# Varying a minibinder against PrdX deacylase domain-containing protein 1

The target is PrdX deacylase domain-containing protein 1.

Target sequence: MVNPCANKEDLLQVLQDLDIEYNNVDHPPVYTVEEALPHVSHLEGIFAKNLFLRDKKKKLWLFCAAHDADIKLNDLAKLVNAPGGLRFADESILFDTLGLTQGSVTIFGLVNDTKHDVKVILDSNLLDGTYGTIYFHPMVNSASTGISSKDLEVFLANTGHKPIVINIPK

Starting binder sequence: SNLTDDEAAELAEKLVASMSPKEAKAFAQFYVLYGPPPPFAGSRKARRVFFRLLNKNIGGPEGPWEDDDQ

A model of the two together, with the target as the first chain:
């Protein structure tokens, strides 16, 4: 099976089919904070960062947290018992597993992990009401799509990924 | 990008070498969100330079794993 979601429009259709209320904002690709601010400074909520990682035993992990969460990968690996630590997975593995490129890594890519090869680590701050809307790239880095914490859980249930939830102090 | 892979890698090495620790951390955090800037996006060698910076500043293991294709 080729990837169920190849682009932004496919992903937004998945969200609609799940009855997930989303806020999509299109913008040019940005490469600095100064470039990003005009497009996003008026939005309430938080942008998530998404790290696609591999451990020494070649297991794949997706770590999703608020963009400003401060945790080292070695500490994260200890919290989730990832053998040998965590490092960024190769870009070819990212594309083959989630259909994504660097700069567009997103929890939404889990719709393409039909084999369930990816373990999910989730910052509890994204789930506990600390933020109202959580923004992720919708398969491309030229847009940001915001959903609620409740709907993030709905999305993950639909993809069949049960997250390991960890607490990252604010 | 008009740069060869080797030219982009050399430029990436020089850029990283010029960064303070604070600048390197900020670059790594932004790279995670937005990926490589255009001069480097087409260069696998340059992206490898930046992967080392990511691991150093976000705390991954140093050095390569022994990968499957060794």
């Amino acid at each position: 099976m080729v990837n169920p979601c190849a682009n932004k429009e496919d992903l937004l259709q998945v969200l609609q089919d799940l009855d997930i209320e989303y806020n999509n904002v299109d913008h040019p690709p940005v490469y600095t904070v100064e470039e990003a601010l005009p497009h996003v400074s008026h939005l309430e909520g938080i942008f998530a960062k998404n790290l696609f990682l591999r451990d020494k035993k070649k297991k794949l992990w997706l770590f999703c947290a608020a963009h400003d969460a401060d945790i080292k990968l070695n500490d994260l690996a200890k919290l989730v018992n990832a053998p040998g630590g965590l490092r960024f997975a190769d870009e070819s593995i990212l594309f083959d597993t989630l259909g994504l490129t660097q700069g567009s890594v997103t929890i939404f890519g889990l719709v393409n992990d039909t084999k369930h090869d990816v373990k999910v680590i989730l910052d509890s701050n994204l789930l506990d009401g600390t933020y109202g809307t959580i923004y992720f790239h919708p398969m491309v880095n030229s847009a940001s799509t915001g959903i609620s914490s409740k709907d993030l859980e709905v999305f993950l249930a639909n993809t069949g990924h049960k997250p390991i939830v960890i607490n990252i102090p604010k | 990008s008009n740069l060869t892979d080797d030219e982009a890698a050399e430029l990436a090495e020089k850029l990283v070498a010029s960064m303070s620790p604070k600048e390197a951390k900020a670059f790594a955090q932004f790279y995670v969100l937005y990926g490589p800037p255009p001069p480097f996006a087409g260069s696998r060698k340059a992206r490898r330079v930046f992967f080392r910076l990511l691991n150093k500043n976000i705390g991954g293991p140093e050095g390569p794993w022994e990968d499957d294709d060794q």

All structures and binding outcomes described here come from computation, and none has been measured.

## Helices 2 and 3 and the C-terminal loop

Trial 1. Binder Tyr34, in helix 2, rests against target Val30 and Ala36, and its backbone hydrogen-bonds to target Asn141. What does p.Tyr34Ile do?

Result: Computed binding stays about level, so the starting design remains the best design so far. Isoleucine keeps the Val30 contact and the hydrogen bond but loses Ala36, which seems to matter little in this setting.

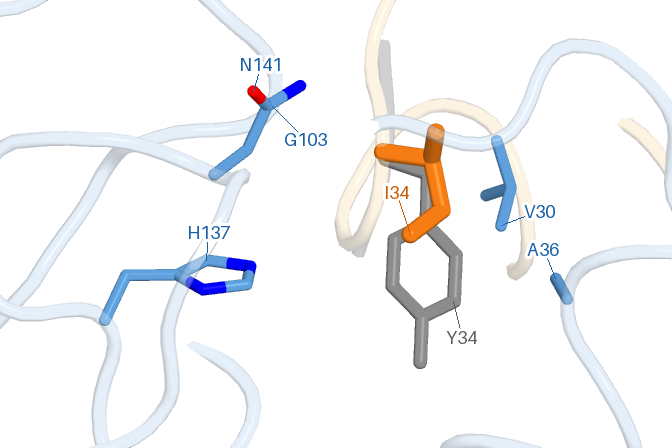
The p.Tyr34Ile substitution, with the old side chain in gray, the new one in orange, and target Val30, Ala36, His137 and Asn141 in blue. The close-ups each come from a single predicted structure, whose polar contacts are dashed; the text counts only contacts that most of the models share.

Trial 2. In helix 3, binder Phe51 only grazes target Ala89. How does the design fare when p.Phe51Arg places a positive charge there?

Result: Computed binding goes up, and the substitution is carried forward. Arg51 lies against target Phe88 and forms a salt bridge with target Asp90. Arginine probably suits this spot because its long stem can meet the ring while its tip reaches the acid.

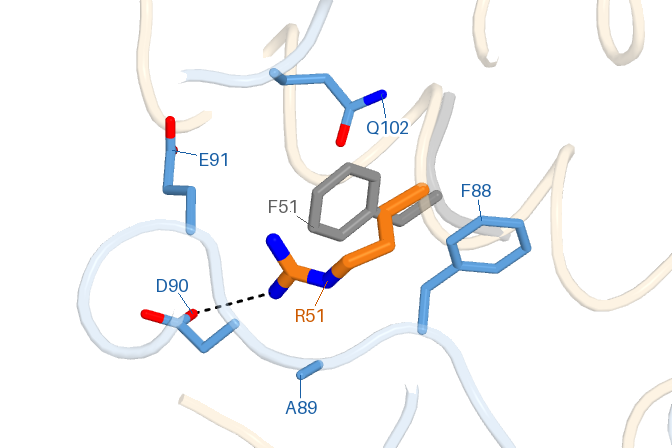
The p.Phe51Arg substitution beside target Phe88, Ala89, Asp90 and Glu91.

Trial 3. In the binder's C-terminal loop, Pro61 touches target Gly85, Leu86 and Arg87, while Trp65 touches target Arg54, Asp55, Lys56, Gly85 and Arg87. What follows from combining p.Pro61Ser and p.Trp65Phe?

Result: Computed binding goes down sharply, and both are discarded. The binder can no longer be placed reliably on the target. Losing proline's stiffness or tryptophan's broad surface could be responsible, but the effects cannot be separated.

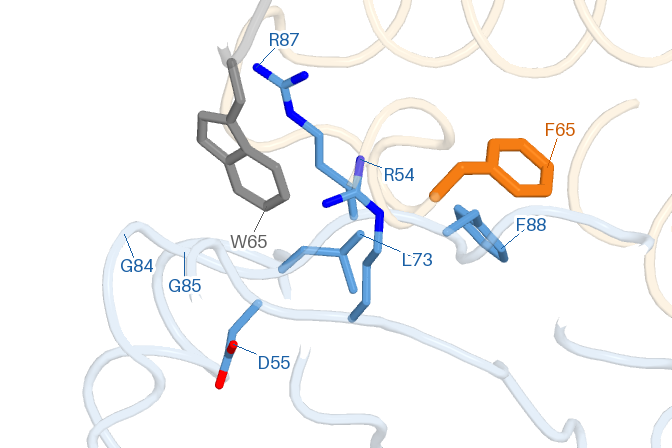
The p.Trp65Phe substitution, superimposed on the earlier design's pose, near target Arg54, Asp55, Gly85 and Arg87.

Trial 4. Binder Asn55, in helix 3, contacts target Arg87 and hydrogen-bonds to the backbone of target Phe88. What happens with the nonpolar side chain of p.Asn55Met?

Result: Computed binding goes down, so Asn55 stays. Methionine touches target Leu73, Arg87 and Phe88 but lacks the hydrogen bond, and binder Val32 and Arg51 lose contact with Phe88. The added packing apparently cannot replace that polar link.

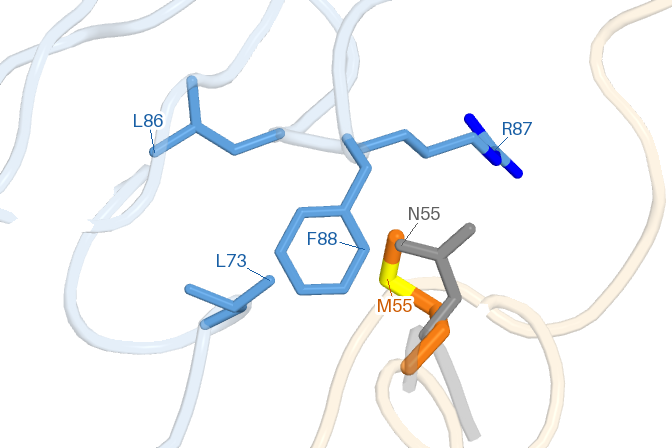
The p.Asn55Met substitution among target Leu73, Leu86, Arg87 and Phe88.

Trial 5. Binder Arg44, in helix 3, brushes target Glu91, and the binder's terminal Gln70 has no lasting target contact. What is the effect of p.Arg44Tyr with p.Gln70Asn?

Result: There is little change in computed binding, and neither is kept. Tyr44 hydrogen-bonds to target Asp90 and leans on Glu91, Asn70 stays free, and binder Phe30 loses target Val30. New contacts need not add up to a net gain.

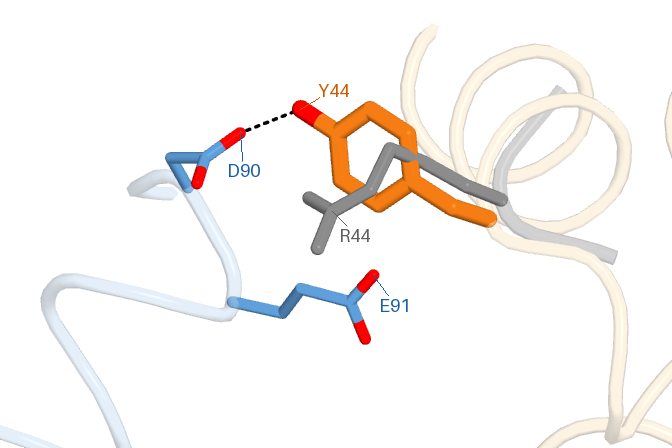
The p.Arg44Tyr substitution next to target Asp90 and Glu91.

Trial 6. Binder Asn55 still touches target Arg87 and hydrogen-bonds to the target's Phe88 backbone. How does the small, branched side chain of p.Asn55Val compare?

Result: It sends computed binding down and is set aside. Valine hardly reaches Phe88, and binder Val32 and Ile58 lose that residue too, although contacts appear elsewhere. Valine and methionine both give up the hydrogen bond, which suggests that this bond is asparagine's advantage.

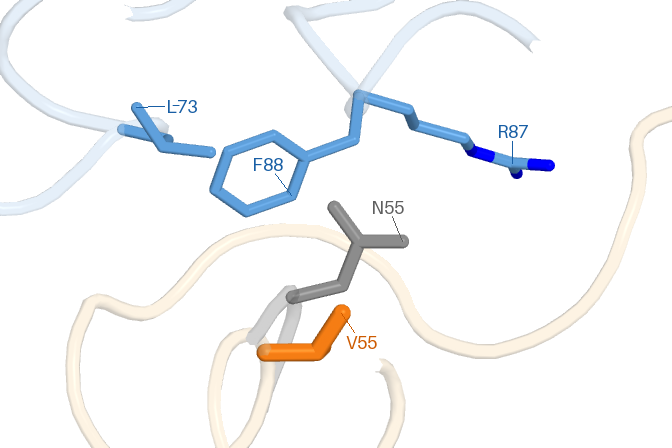
The p.Asn55Val substitution with target Leu73, Arg87 and Phe88.

## The end of helix 2

Trial 7. In the best design so far, which carries Arg51, binder Tyr34 touches target His137 as well as Val30 and Ala36, and retains its backbone bond to target Asn141. What does p.Tyr34Ile do in this background?

Result: This time computed binding goes down, and Tyr34 is retained. Isoleucine again keeps only Val30 and the backbone bond, while binder Phe30 loses its own Val30 contact. Tyrosine may have more to lose now that it also meets His137, so a substitution's effect can depend on its background.

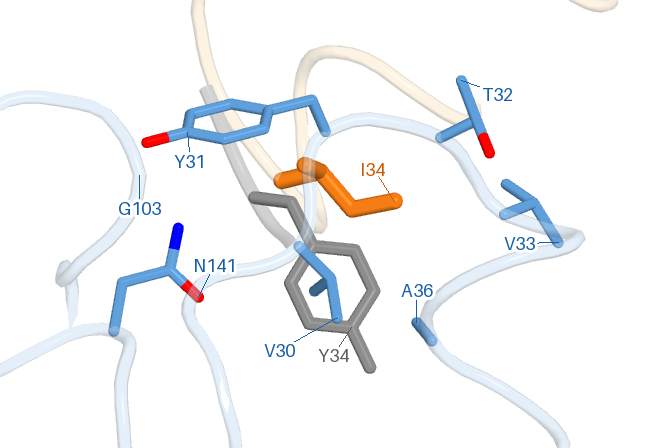
The p.Tyr34Ile substitution near target Val30, Val33, Ala36 and Asn141.

Trial 8. Just past helix 2, binder Gly35 lightly touches target Gln102 and Gly103. What comes of adding a methyl group through p.Gly35Ala?

Result: Computed binding goes down steeply, and glycine stays. The variant has no dependable bound arrangement, so contacts cannot explain the drop. The loop may need a backbone shape that favors glycine, or there may be no room for a side chain.

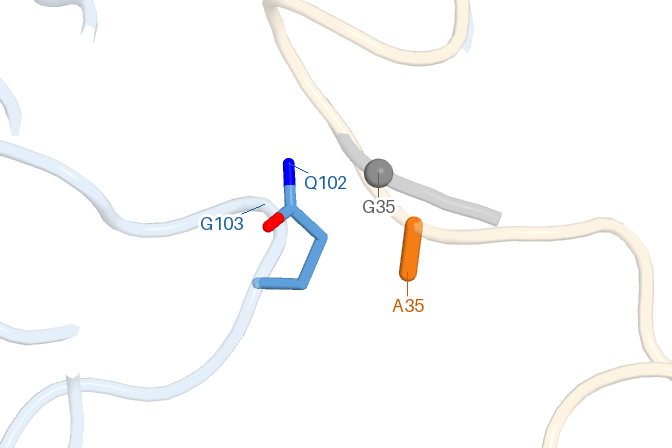
The p.Gly35Ala substitution beside target Gln102 and Gly103.

## Around target Leu51, Leu73 and Phe88

Trial 9. At the end of helix 3, binder Ile58 sits against target Leu73 and Phe88, and a hydrogen bond joins its backbone to that of Leu73. How does p.Ile58Tyr affect the design?

Result: Computed binding goes up by a large margin, making this the best design so far. Tyr58 preserves those interactions and also reaches target Leu51, while binder Arg51 gains a salt bridge to target Glu91. A longer, largely nonpolar side chain probably fills this hydrophobic patch more fully.

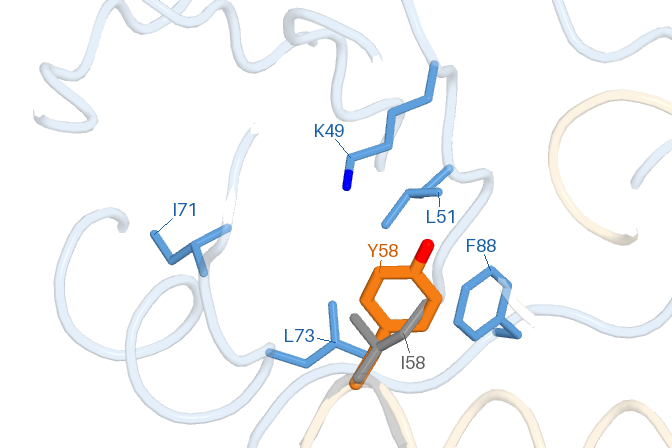
The p.Ile58Tyr substitution among target Lys49, Leu51, Leu73 and Phe88.

Trial 10. Binder Val32 meets target Phe88 from helix 2. What happens when p.Val32Met lengthens this side chain?

Result: Computed binding goes down a long way, and Val32 is kept. Methionine touches both Leu51 and Phe88 on the target, but binder Leu33 loses target Lys49, binder Tyr34 loses target His137, and the bridge from binder Arg51 to target Glu91 breaks. The extra length may push neighboring residues out of position.

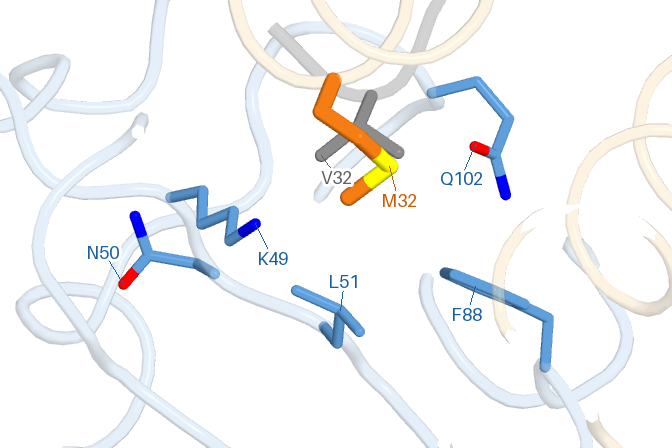
The p.Val32Met substitution near target Lys49, Leu51, Phe88 and Gln102.

Trial 11. Binder Tyr58 contacts target Leu51, Leu73 and Phe88, with a backbone bond to Leu73. What does the larger ring system of p.Tyr58Trp do?

Result: Computed binding is essentially unchanged, so tyrosine remains. Tryptophan makes the same contacts and backbone bond, suggesting that the patch accepts more bulk without rewarding it.

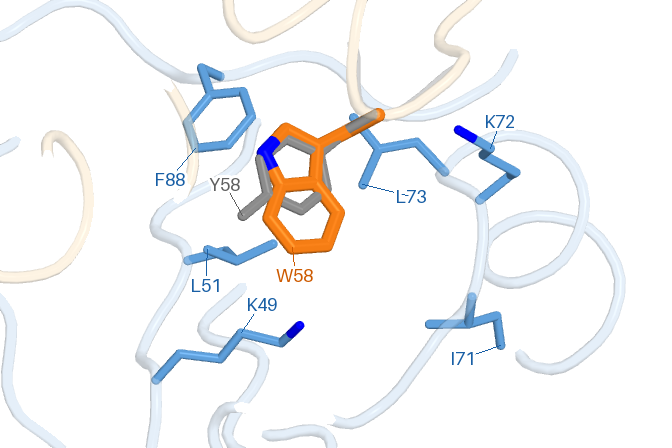
The p.Tyr58Trp substitution with target Leu51, Ile71, Leu73 and Phe88.

Trial 12. Binder Leu33 lies along target Lys49, its backbone hydrogen-bonded to target His137, while binder Tyr58 covers target Leu51, Leu73 and Phe88. How do p.Leu33Met and p.Tyr58Met fare together?

Result: The pair leaves computed binding about where it was and is not adopted. Met33 adds target Phe47, Met58 loses Leu51, and both backbone bonds persist. A ring at position 58 thus seems dispensable here, although one substitution could be offsetting the other.

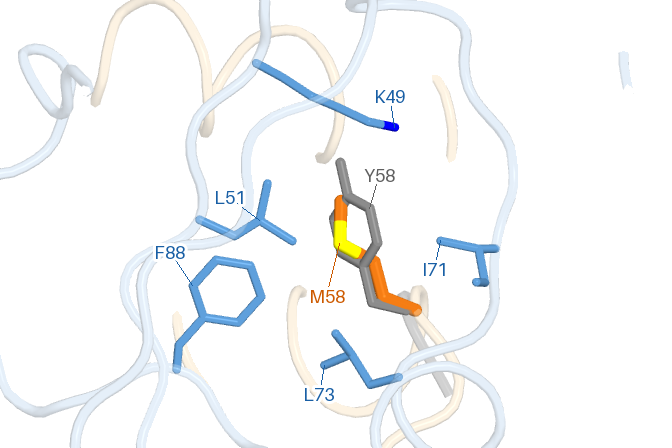
The p.Tyr58Met substitution beside target Leu51, Leu73 and Phe88.

Trial 13. With binder Leu33 again on target Lys49, and binder Tyr58 on target Leu51, Leu73 and Phe88, what follows from p.Leu33Lys plus p.Tyr58His?

Result: Computed binding goes down, and both are dropped. Lys33 trades Lys49 for target Phe47, and His58 loses Leu51, though the backbone bonds survive. Since Met58 also lacks the Leu51 contact, that loss alone is an unlikely explanation. Repulsion between the lysines or histidine's polarity could contribute, but neither is isolated.

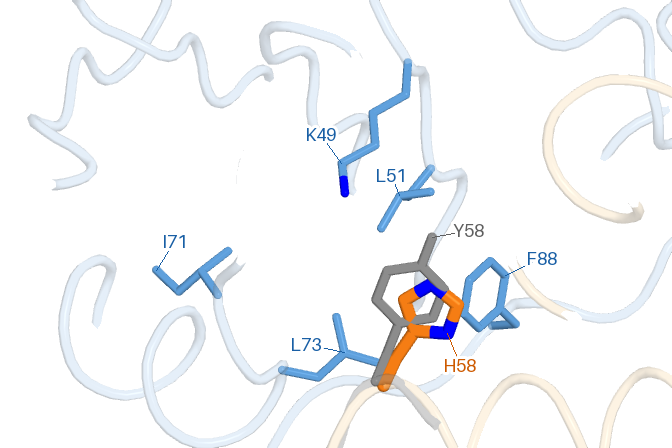
The p.Tyr58His substitution near target Lys49, Leu51, Leu73 and Phe88.

## Helix 1 and the edges of the interface

Trial 14. Binder Glu13, in helix 1, makes no consistent contact with the target. What does reversing its charge with p.Glu13Lys do?

Result: Computed binding holds steady, and Glu13 stays. Lysine does not engage the target either, probably because the position is too distant.

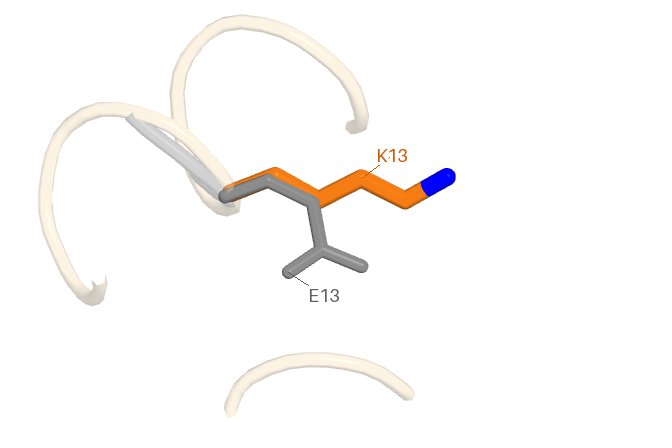
The p.Glu13Lys substitution, with no target residue near enough to show.

Trial 15. Binder Gln29, in helix 2, has no regular target partner, and binder Gly60, just past helix 3, skims target Leu73, Asn74 and Leu86. What is the effect of p.Gln29Asp with p.Gly60Ala?

Result: Together they move computed binding up, and both are carried forward. Asp29 just reaches target Lys49, Ala60 settles against target Arg87, and binder Tyr58 gains a hydrogen bond to Lys49, though binder Arg51 loses its bridge to target Glu91. Charge attraction, added packing or a stiffer loop might each help, so neither substitution can take the credit alone.

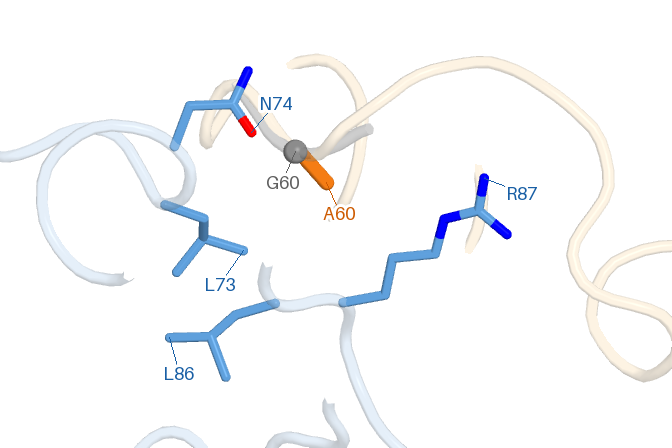
The p.Gly60Ala substitution among target Leu73, Asn74, Leu86 and Arg87.

Trial 16. Binder Gly42, in the loop before helix 3, has no stable contact with the target. How does the design respond to p.Gly42Lys?

Result: Computed binding scarcely moves, and the substitution is left out. Lys42 finds no steady partner either, which likely explains the indifference.

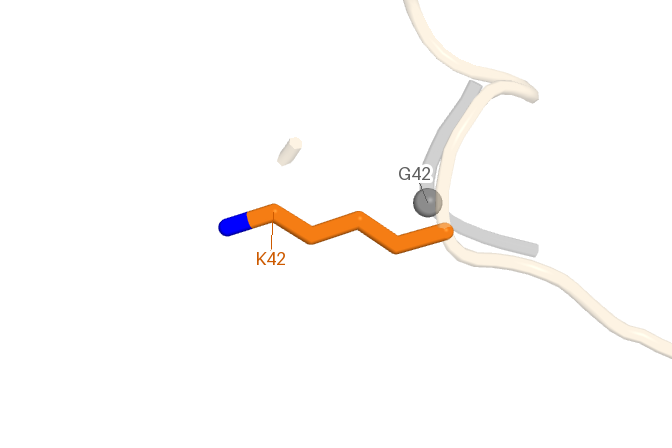
The p.Gly42Lys substitution, with no target residue within drawing range.

## The whole interface

The best design overall comes from trial 15 and carries p.Gln29Asp, p.Phe51Arg, p.Ile58Tyr and p.Gly60Ala. Its computed binding is far above that of the starting design, and its interface is predicted with confidence.

Final binder sequence: SNLTDDEAAELAEKLVASMSPKEAKAFADFYVLYGPPPPFAGSRKARRVFRRLLNKNYGAPEGPWEDDDQ

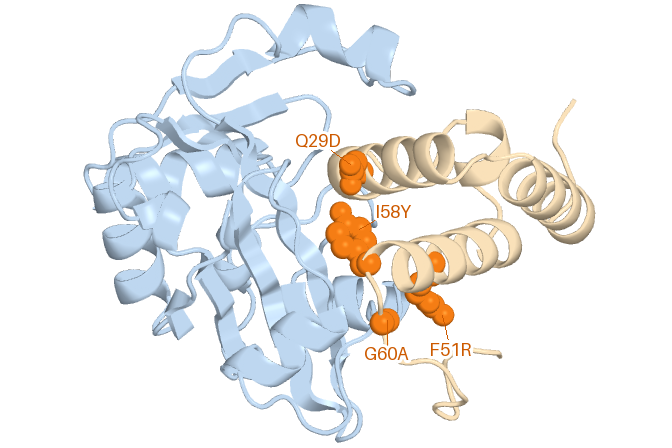
The final complex, with the target in pale blue, the binder in pale orange, and side chains that differ from the start as orange spheres.

The predictions favor a binder that surrounds target Phe88, here through binder Val32, Arg51, Leu54, Asn55 and Tyr58. At binder position 58 they prefer a large, mostly nonpolar side chain, with tyrosine and tryptophan about equal, while position 32 does much better with compact valine than with methionine. The favored polar partners are arginine at 51, paired with target Asp90, and asparagine at 55, bonded to the Phe88 backbone. Binder Asp29 and Ala60 are favored as a pair, beside target Lys49 and Arg87 respectively.

Beyond this center, the modelled interface rests on the binder's aromatic Phe30 and Tyr34 around target Val30, its nonpolar Leu33 along target Lys49, and its Pro61 and Trp65 against target Gly85 and Arg87.

The predictions argue against replacing binder Asn55 with a nonpolar residue, adding a side chain at Gly35, or shrinking Tyr34 once Arg51 is present. They also disfavor serine at 61 combined with phenylalanine at 65, and lysine at 33 combined with histidine at 58. Adding positive charge away from the target, at binder position 13 or 42, brings no computed gain.